Interviewer: The target is a bacterial DUF1801 domain-containing protein, or one domain of it: MELTEYLANIPKSRKSRFESIRKRIKILYLKAKESMRYKMPTYEFAEGWVALANQKSYISLYTCSFAHIAEFKDKHGTIKTGRGCINFRDRDEIPLTDLDSVIQSAMEFRH

The starting antibody Fv, numbered sequentially along its heavy (HC) and light (LC) chains, is: VH: EVQLQQSGTVLARPGASVKMSCEASGYGDEQYWAHWVKQRPGQGLEWIGAIDPDNGYTSYIQKFKGKAKLTAVTSTTSVYMELSSLTNEDSAVYYCTLVKLPDAIPYWGQGTLVTVSA VL: EIVLTQSPVTLSVTPGDSVSLSCRASRDVSNYLHWFQQTSHESPRLLIKYASTLESGIPSRFSGSGSGTDFTLSINSVETEDFGMYFCQQNGGDSDTFGGGTKLEIK

In silico complex, binder last:
Amino acid sequence: MELTEYLANIPKSRKSRFESIRKRIKILYLKAKESMRYKMPTYEFAEGWVALANQKSYISLYTCSFAHIAEFKDKHGTIKTGRGCINFRDRDEIPLTDLDSVIQSAMEFRH
Amino acid sequence: EVQLQQSGTVLARPGASVKMSCEASGYGDEQYWAHWVKQRPGQGLEWIGAIDPDNGYTSYIQKFKGKAKLTAVTSTTSVYMELSSLTNEDSAVYYCTLVKLPDAIPYWGQGTLVTVSA
Amino acid sequence: EIVLTQSPVTLSVTPGDSVSLSCRASRDVSNYLHWFQQTSHESPRLLIKYASTLESGIPSRFSGSGSGTDFTLSINSVETEDFGMYFCQQNGGDSDTFGGGTKLEIK
Repeated sequence: MELTEYLANIPKSRKSRFESIRKRIKILYLKAKESMRYKMPTYEFAEGWVALANQKSYISLYTCSFAHIAEFKDKHGTIKTGRGCINFRDRDEIPLTDLDSVIQSAMEFRH
Repeated sequence: EVQLQQSGTVLARPGASVKMSCEASGYGDEQYWAHWVKQRPGQGLEWIGAIDPDNGYTSYIQKFKGKAKLTAVTSTTSVYMELSSLTNEDSAVYYCTLVKLPDAIPYWGQGTLVTVSA
Repeated sequence: EIVLTQSPVTLSVTPGDSVSLSCRASRDVSNYLHWFQQTSHESPRLLIKYASTLESGIPSRFSGSGSGTDFTLSINSVETEDFGMYFCQQNGGDSDTFGGGTKLEIK
């Protein structure tokens, strides 16, 4: 599925929320490569990356490890997380300003 | 340090279902995806799909939608693949792999042999 | 999905020969093309990552080249342990795919 088709298939009820996060990524990293390389909209800056998924129960922001999201989780304990992803339920208010540090941490990380 | 241990050989009859497991260790607090790959005897490799075990996000190649079901238990390091409505075409070795991004370099399990016969 | 077509299907050579194996992608995969070797009844082993980067511990007689849609694995002076199957794999799209493989066999 190409990127354009993926974005077009995002449900109307989620489109504004998804695009608000995508816009933060693109504003902070204008030159990041946008692709479907990780099976979802993926943003790469040198070795650093983030990815943004629309899935059944969540809009998910992915990073490579918990180190990038630990402070976010501590501040927003009721928002679900995995080892390297933040999982926004439809009822969750997305604290967009607090995502900037997550995105910067992940995109500046060198492997 | 990363290790993948797959469940043992399965002998099954046509029409049955089989569920196999893969346990990963040695990866710590890093984001990873479990991928599954099929290999029939003397044939090439076929990618089946991938799962994020932390939130259940899955991706499948079209051929295996409805044939394979990937699941995970969030409290363990185990992922599972269930194959349904087995036929002789499902007789193969099934590899579990672990992919840590951005490396995109799979770590391979030893494989699970599935034999389907009447 | 992206189809990878490997050629030739079988390649028969004498140890000491140099060979090239082809992999063609149905769409542009940039450099997200990797080469694996599978000998005997073992799991595949990574040889070349990102089209041309030699994996640590792989002999320098192996090399890779190409980008986009056309890729080549080269083996300079084939050794007896090199006989087996070779697969290309891409992860540049929304799904991963493998080529059908090339069997490298002794003449």

Designer: All structures and binding outcomes here are computed rather than measured.

Interviewer: HC Pro102 rests against target Trp49 and His111, while HC Pro106 has no lasting contact. Would binding suffer with HC p.Pro102Thr/p.Pro106Glu?

Designer: Yes, predicted binding suffers badly, and no reliable complex emerges. Proline restricts the backbone, so either swap could loosen the third HC loop.

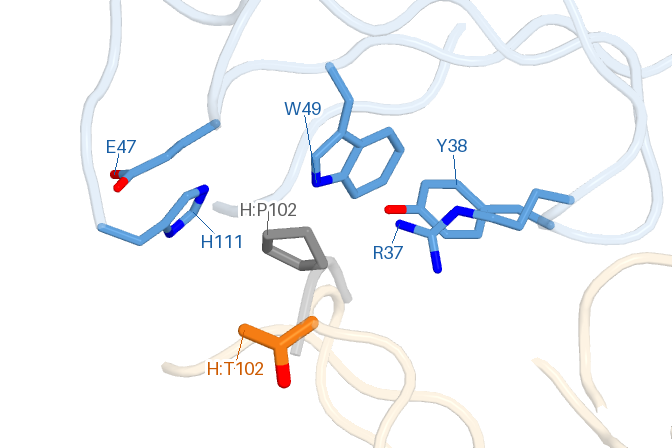
HC p.Pro102Thr overlaid on the earlier pose near target Trp49 and His111, with the old side chain gray, the new orange and the target blue. Here and below, any dashes link polar atoms that lie close in one sampled model; the text counts only contacts that most of the models share.

Interviewer: LC Tyr32 lies against target Arg37 and hydrogen-bonds to it. Rate HC p.Pro102Ala/LC p.Tyr32Asn as positive, negative or null for affinity.

Designer: Strongly negative, by prediction, with no dependable placement. Both rings are gone, and either loss could be responsible.

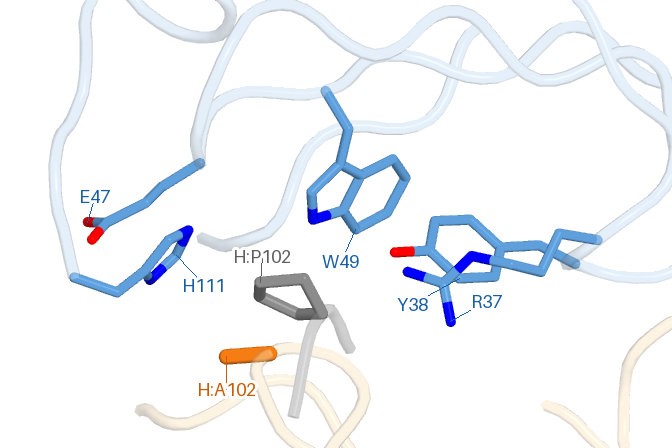
HC p.Pro102Ala overlaid on the earlier pose near target Arg37, Trp49 and His111.

Interviewer: HC Leu101 nestles against target Tyr38 and Trp49, and LC Asp94 touches target Met1, bonding to its backbone. Would you expect HC p.Leu101Gly/LC p.Asp94Gly to help engagement?

Designer: No, it should hinder engagement greatly, and the modelled position becomes uncertain. Glycines remove contact surface and add flexibility, and both effects may count.

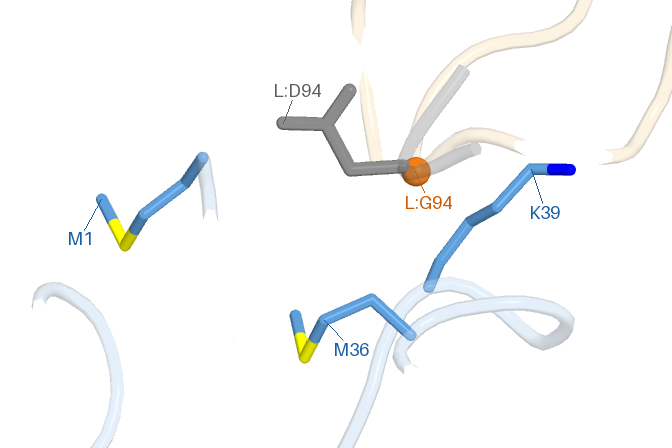
LC p.Asp94Gly overlaid on the earlier pose near target Met1, Met36 and Lys39.

Interviewer: HC Glu30 grazes target Cys64, Ser65 and Arg83. HC Asp54 meets target Gly82 and Arg83, with a salt bridge and a hydrogen bond to the arginine's backbone. Would HC p.Glu30Tyr/p.Asp54Glu hurt binding?

Designer: Yes, predicted binding weakens. HC Tyr30 settles on target Ser65 and HC Glu54 keeps the aspartate's interactions, but HC Trp47 and Ser59 leave target Lys39. That rearrangement may be the cost.

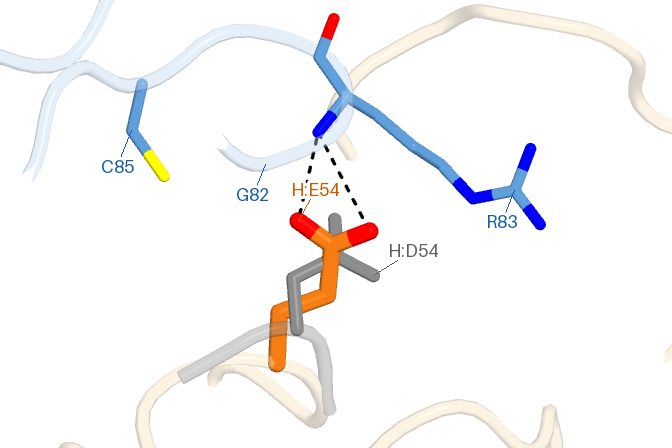
HC p.Asp54Glu beside target Gly82, Arg83 and Cys85.

Interviewer: HC Asp52 touches target Tyr62 and hydrogen-bonds to it. How do you rate HC p.Asp52Ile?

Designer: Very negative, most likely, with no trustworthy complex predicted. Isoleucine's side chain cannot hydrogen-bond, which suggests the tyrosine needs a polar partner.

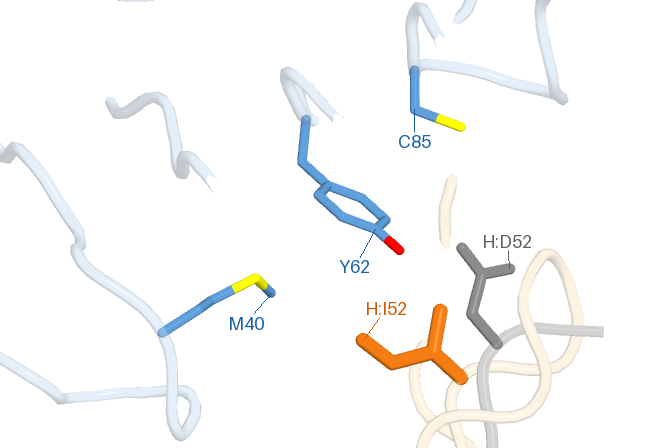
HC p.Asp52Ile near target Met40, Tyr62 and Cys85.

Interviewer: HC Gln31 contacts target Tyr62, Cys64 and Gly84, bonding to the backbone of the latter two. Should HC p.Gln31Glu help?

Designer: No, it is expected to hinder engagement. Glutamate keeps those contacts, though HC Pro102 leaves target His111. Perhaps a negative charge is costly to bury here.

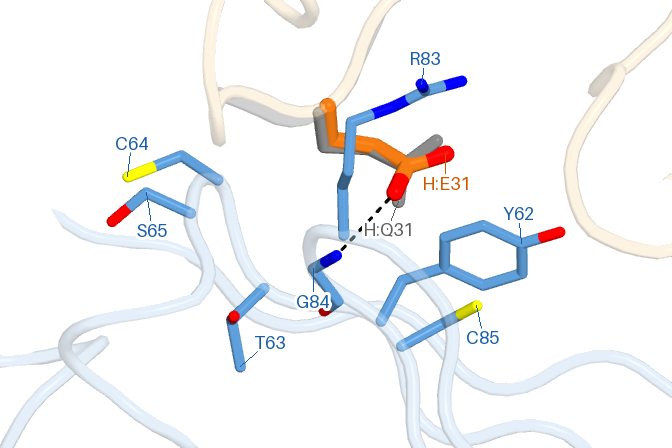
HC p.Gln31Glu beside target Tyr62, Cys64 and Gly84.

Interviewer: HC Asp29 touches target Phe66 and pairs with its backbone, while HC Tyr32 has no regular partner. Would binding suffer with HC p.Asp29Asn/p.Tyr32Asn?

Designer: Yes, according to the prediction. HC Asn29 preserves the contacts and HC Asn32 adds none. Elsewhere, HC Tyr57 gains target Met40 and HC Pro102 loses target His111, but the contacts offer no clear explanation.

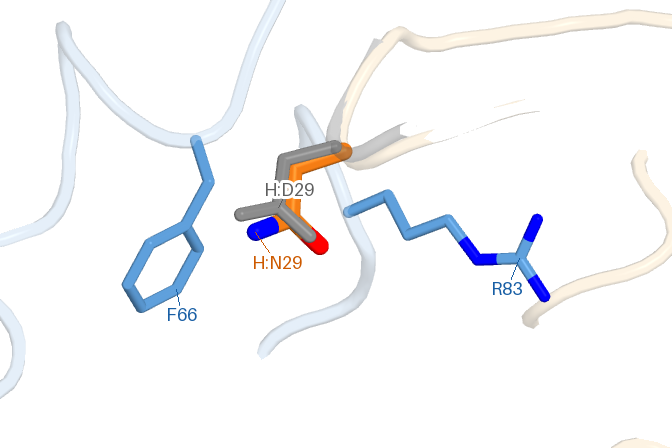
HC p.Asp29Asn near target Phe66 and Arg83.

Interviewer: HC Asp54 sits at target Gly82 and Arg83, and HC Asn55 hydrogen-bonds to target Tyr62 and Asn87. What is your rating for HC p.Asp54Glu/p.Asn55Gln?

Designer: Positive, by prediction, and this becomes the working design. HC Gln55 bonds to target Tyr58 and Asn87 while lying against Tyr62 and Cys85. HC Glu54 keeps the bond to target Arg83's backbone but lacks the salt bridge, and the first HC loop loses some hydrogen bonds. Glutamine's longer reach may outweigh that, though neither swap is tested alone.

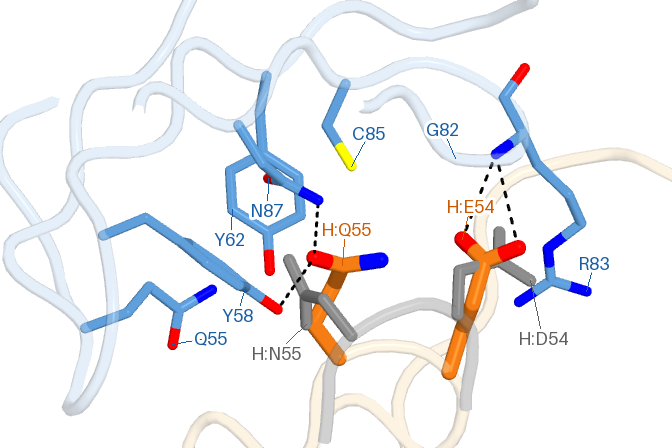
HC p.Asp54Glu/p.Asn55Gln among target Tyr58, Tyr62, Arg83 and Asn87.

Interviewer: HC Gln31 now leans on target Cys64, and LC Gly92 skims target Ser35 and Arg37. Would you expect HC p.Gln31Val/LC p.Gly92Ala to help?

Designer: Yes, predicted engagement improves, and both swaps are carried forward. HC Val31 only brushes target Thr63 and Cys64, and LC Ala92 brushes target Ser35, Met36 and Arg37. Such faint contacts explain little, but both residues might steady their loops.

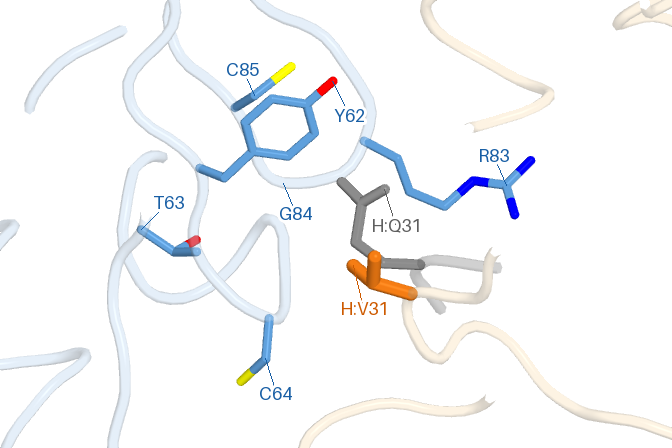
HC p.Gln31Val near target Tyr62, Thr63 and Cys64.

Interviewer: HC Leu101 still meets target Tyr38 and Trp49, and LC Ser95 grazes target Lys39. Would binding suffer with HC p.Leu101Ala/LC p.Ser95Thr?

Designer: Yes, modelled binding drops. HC Ala101 still touches target Tyr38 but trades packing against Trp49 for a hydrogen bond through its own backbone. LC Thr95 stays peripheral. Reduced hydrophobic coverage is plausible, though the pairing prevents certainty.

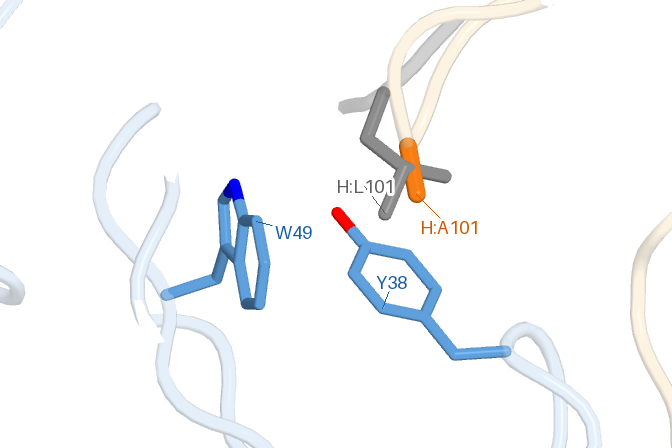
HC p.Leu101Ala beside target Tyr38 and Trp49.

Interviewer: HC Val31 lightly touches target Thr63 and Cys64, and HC Glu54 holds target Gly82 and Arg83. Rate HC p.Val31Met/p.Glu54Thr.

Designer: Null, most likely, so the working design stays. HC Met31 rests on target Cys64, while HC Thr54 scarcely reaches target Arg83. A gain may offset a loss, or both positions may be tolerant.

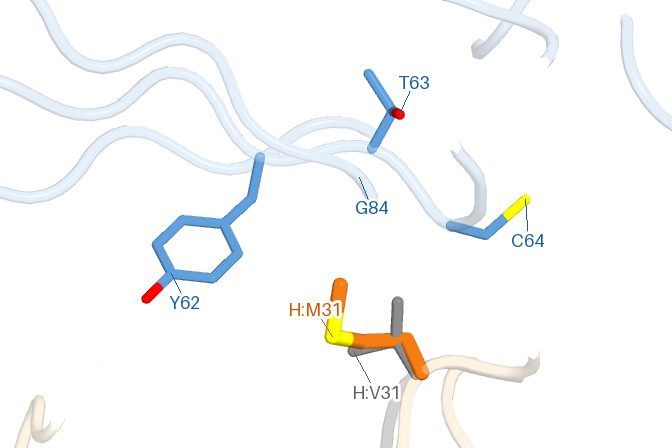
HC p.Val31Met near target Tyr62, Cys64 and Gly84.

Interviewer: LC Gly93 hydrogen-bonds through its backbone to target Lys39. Should LC p.Gly93Glu help engagement?

Designer: No, the prediction is much worse. The bond survives, but neighbouring LC Asp94 moves off target Glu2. The loop may need glycine's small size or backbone freedom, or may tolerate another acid poorly.

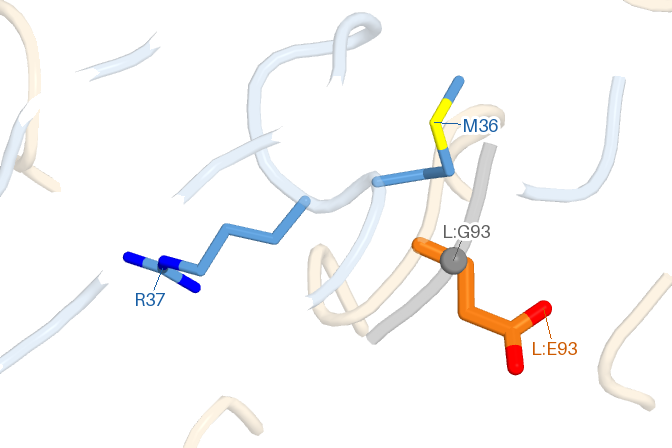
LC p.Gly93Glu near target Met36 and Arg37.

Interviewer: Back at HC Leu101, against target Tyr38 and Trp49, would HC p.Leu101Val hurt binding?

Designer: Yes, weaker binding is predicted. Valine touches both rings, but HC Pro102 loses its backbone bond to target Arg37. Together with the glycine and alanine variants, this suggests that leucine's length helps seat the loop.

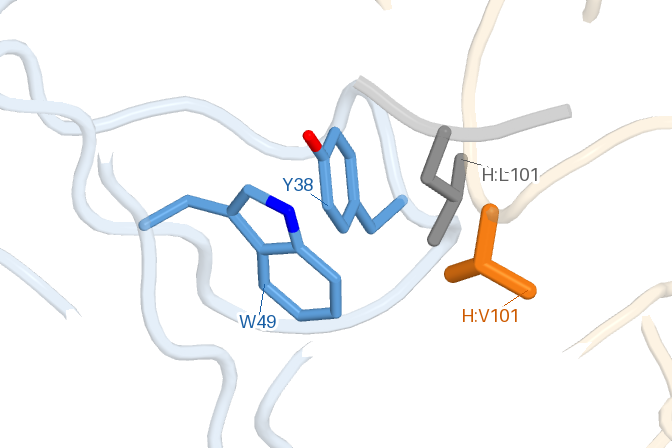
HC p.Leu101Val beside target Tyr38 and Trp49.

Interviewer: HC Trp33 presses against target Lys39 and Met40. Is HC p.Trp33Phe positive, negative or null?

Designer: Positive in the prediction, and it joins the working design. Phenylalanine keeps only the Met40 contact, but HC Val31 now pairs backbones with target Cys64 and HC Ala104 reaches target Tyr38. The smaller ring probably lets the surrounding loops settle closer.

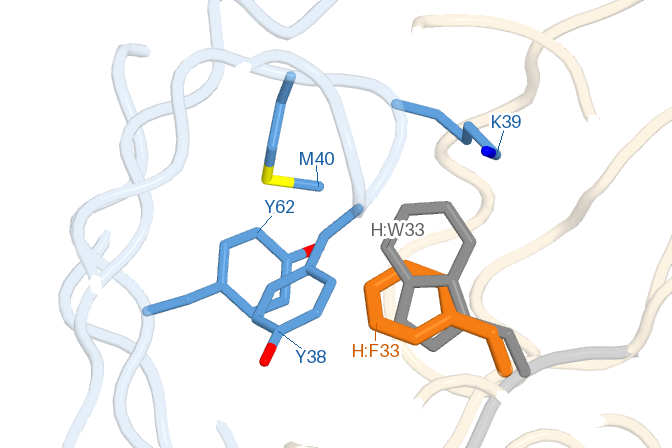
HC p.Trp33Phe among target Tyr38, Lys39, Met40 and Tyr62.

Interviewer: HC Asp52 still bonds to target Tyr62, and HC Ala104 touches target Tyr38. Would you expect HC p.Asp52Leu/p.Ala104Ser to help?

Designer: No, it should hinder engagement severely. HC Leu52 touches the tyrosine without a hydrogen bond, and HC Ser104 merely skims target Arg37. Bonds to target Tyr6, Arg37 and Cys64 also disappear. This echoes the isoleucine step, although the serine may contribute.

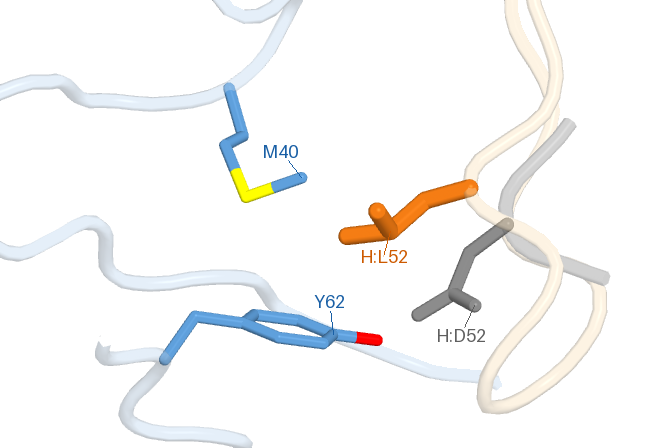
HC p.Asp52Leu near target Met40 and Tyr62.

Interviewer: LC Tyr32 lies along target Arg37. Would binding suffer with LC p.Tyr32Asp?

Designer: Yes, predicted binding falls. Aspartate forms salt bridges with target Lys33 and Arg37, while HC Ala104 loses target Tyr38. Charge pairs must compete with water, so they may be worth less than an aromatic face against arginine.

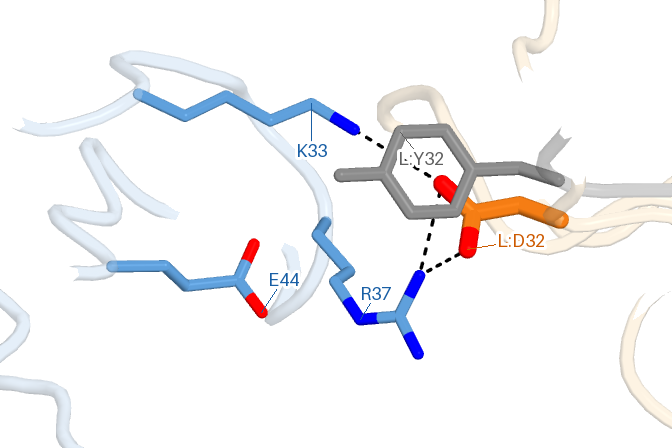
LC p.Tyr32Asp near target Lys33, Arg37 and Glu44.

Interviewer: HC Val31 now contacts target Tyr62, Cys64 and Gly84, and HC Asp52 bonds to target Tyr62. Rate HC p.Val31Arg/p.Asp52Glu.

Designer: Null, by prediction, so neither swap is kept. HC Arg31 reaches target Trp49 and Tyr62 but sits near the like-charged Arg83. HC Glu52 retains the tyrosine hydrogen bond, which may be why this fares better than the hydrophobic replacements.

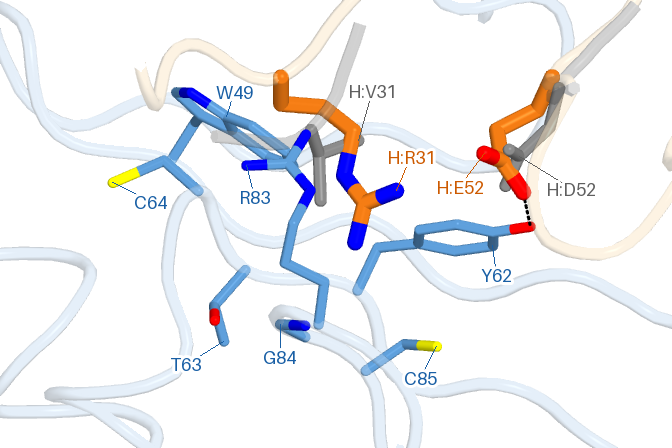
HC p.Val31Arg/p.Asp52Glu among target Trp49, Tyr62 and Arg83.

Interviewer: HC Pro102 now touches target His111 and bonds through its backbone to target Arg37 and Tyr38. Should HC p.Pro102Ala alone help?

Designer: No, a large loss is predicted. Alanine touches target Arg37 but loses the proline's bonds and its His111 contact, and distant contacts shift too. Proline probably holds the loop in shape, which fits both earlier steps that replace it.

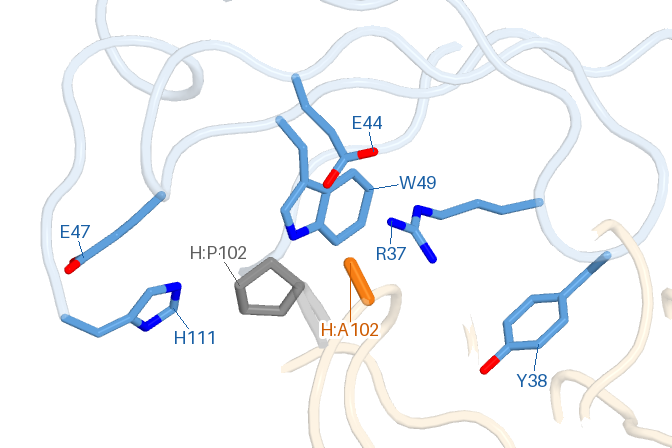
HC p.Pro102Ala near target Arg37, Tyr38, Trp49 and His111.

Interviewer: Which design comes out best overall?

Designer: The one carrying HC p.Gln31Val/p.Trp33Phe/p.Asp54Glu/p.Asn55Gln and LC p.Gly92Ala. It is predicted to bind far better than the start, with a confidently modelled interface: VH: EVQLQQSGTVLARPGASVKMSCEASGYGDEVYFAHWVKQRPGQGLEWIGAIDPEQGYTSYIQKFKGKAKLTAVTSTTSVYMELSSLTNEDSAVYYCTLVKLPDAIPYWGQGTLVTVSA VL: EIVLTQSPVTLSVTPGDSVSLSCRASRDVSNYLHWFQQTSHESPRLLIKYASTLESGIPSRFSGSGSGTDFTLSINSVETEDFGMYFCQQNAGDSDTFGGGTKLEIK

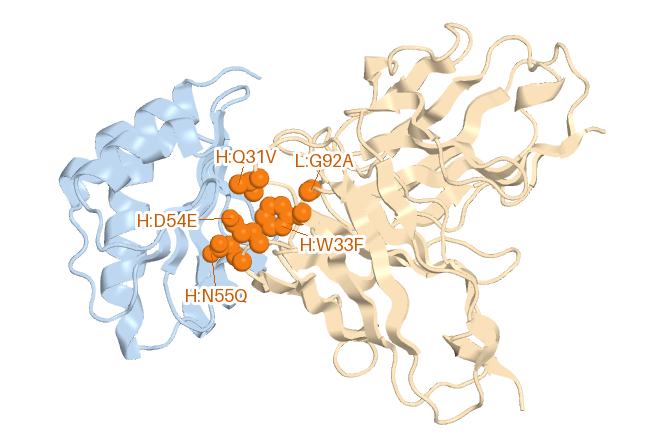
The whole final complex, with the target pale blue, the binder pale orange and side chains that differ from the start as orange spheres.

Interviewer: What does this target want from a binder?

Designer: The predictions favor a close fit around target Arg37 through Met40. That means leucine at HC 101 against target Tyr38 and Trp49, proline at HC 102, phenylalanine at HC 33 on target Met40, tyrosine at LC 32 along target Arg37, and glycine at LC 93 bonding to target Lys39.

Around target Tyr62, they favor a hydrogen-bonding acid at HC 52. Glutamine at HC 55, reaching target Tyr58 and Asn87, also appears suitable, though its evidence comes from a paired swap. HC 31 and 54 seem more forgiving. HC Tyr57 and the salt bridges from LC Arg27 to target Glu2 and LC Asp96 to target Lys39 also support the modelled interface, but remain untested.

The predictions argue against shortening HC Leu101, replacing HC Pro102, making HC 52 hydrophobic, or putting an acid at HC 31, LC 32 or LC 93, even where it creates new salt bridges.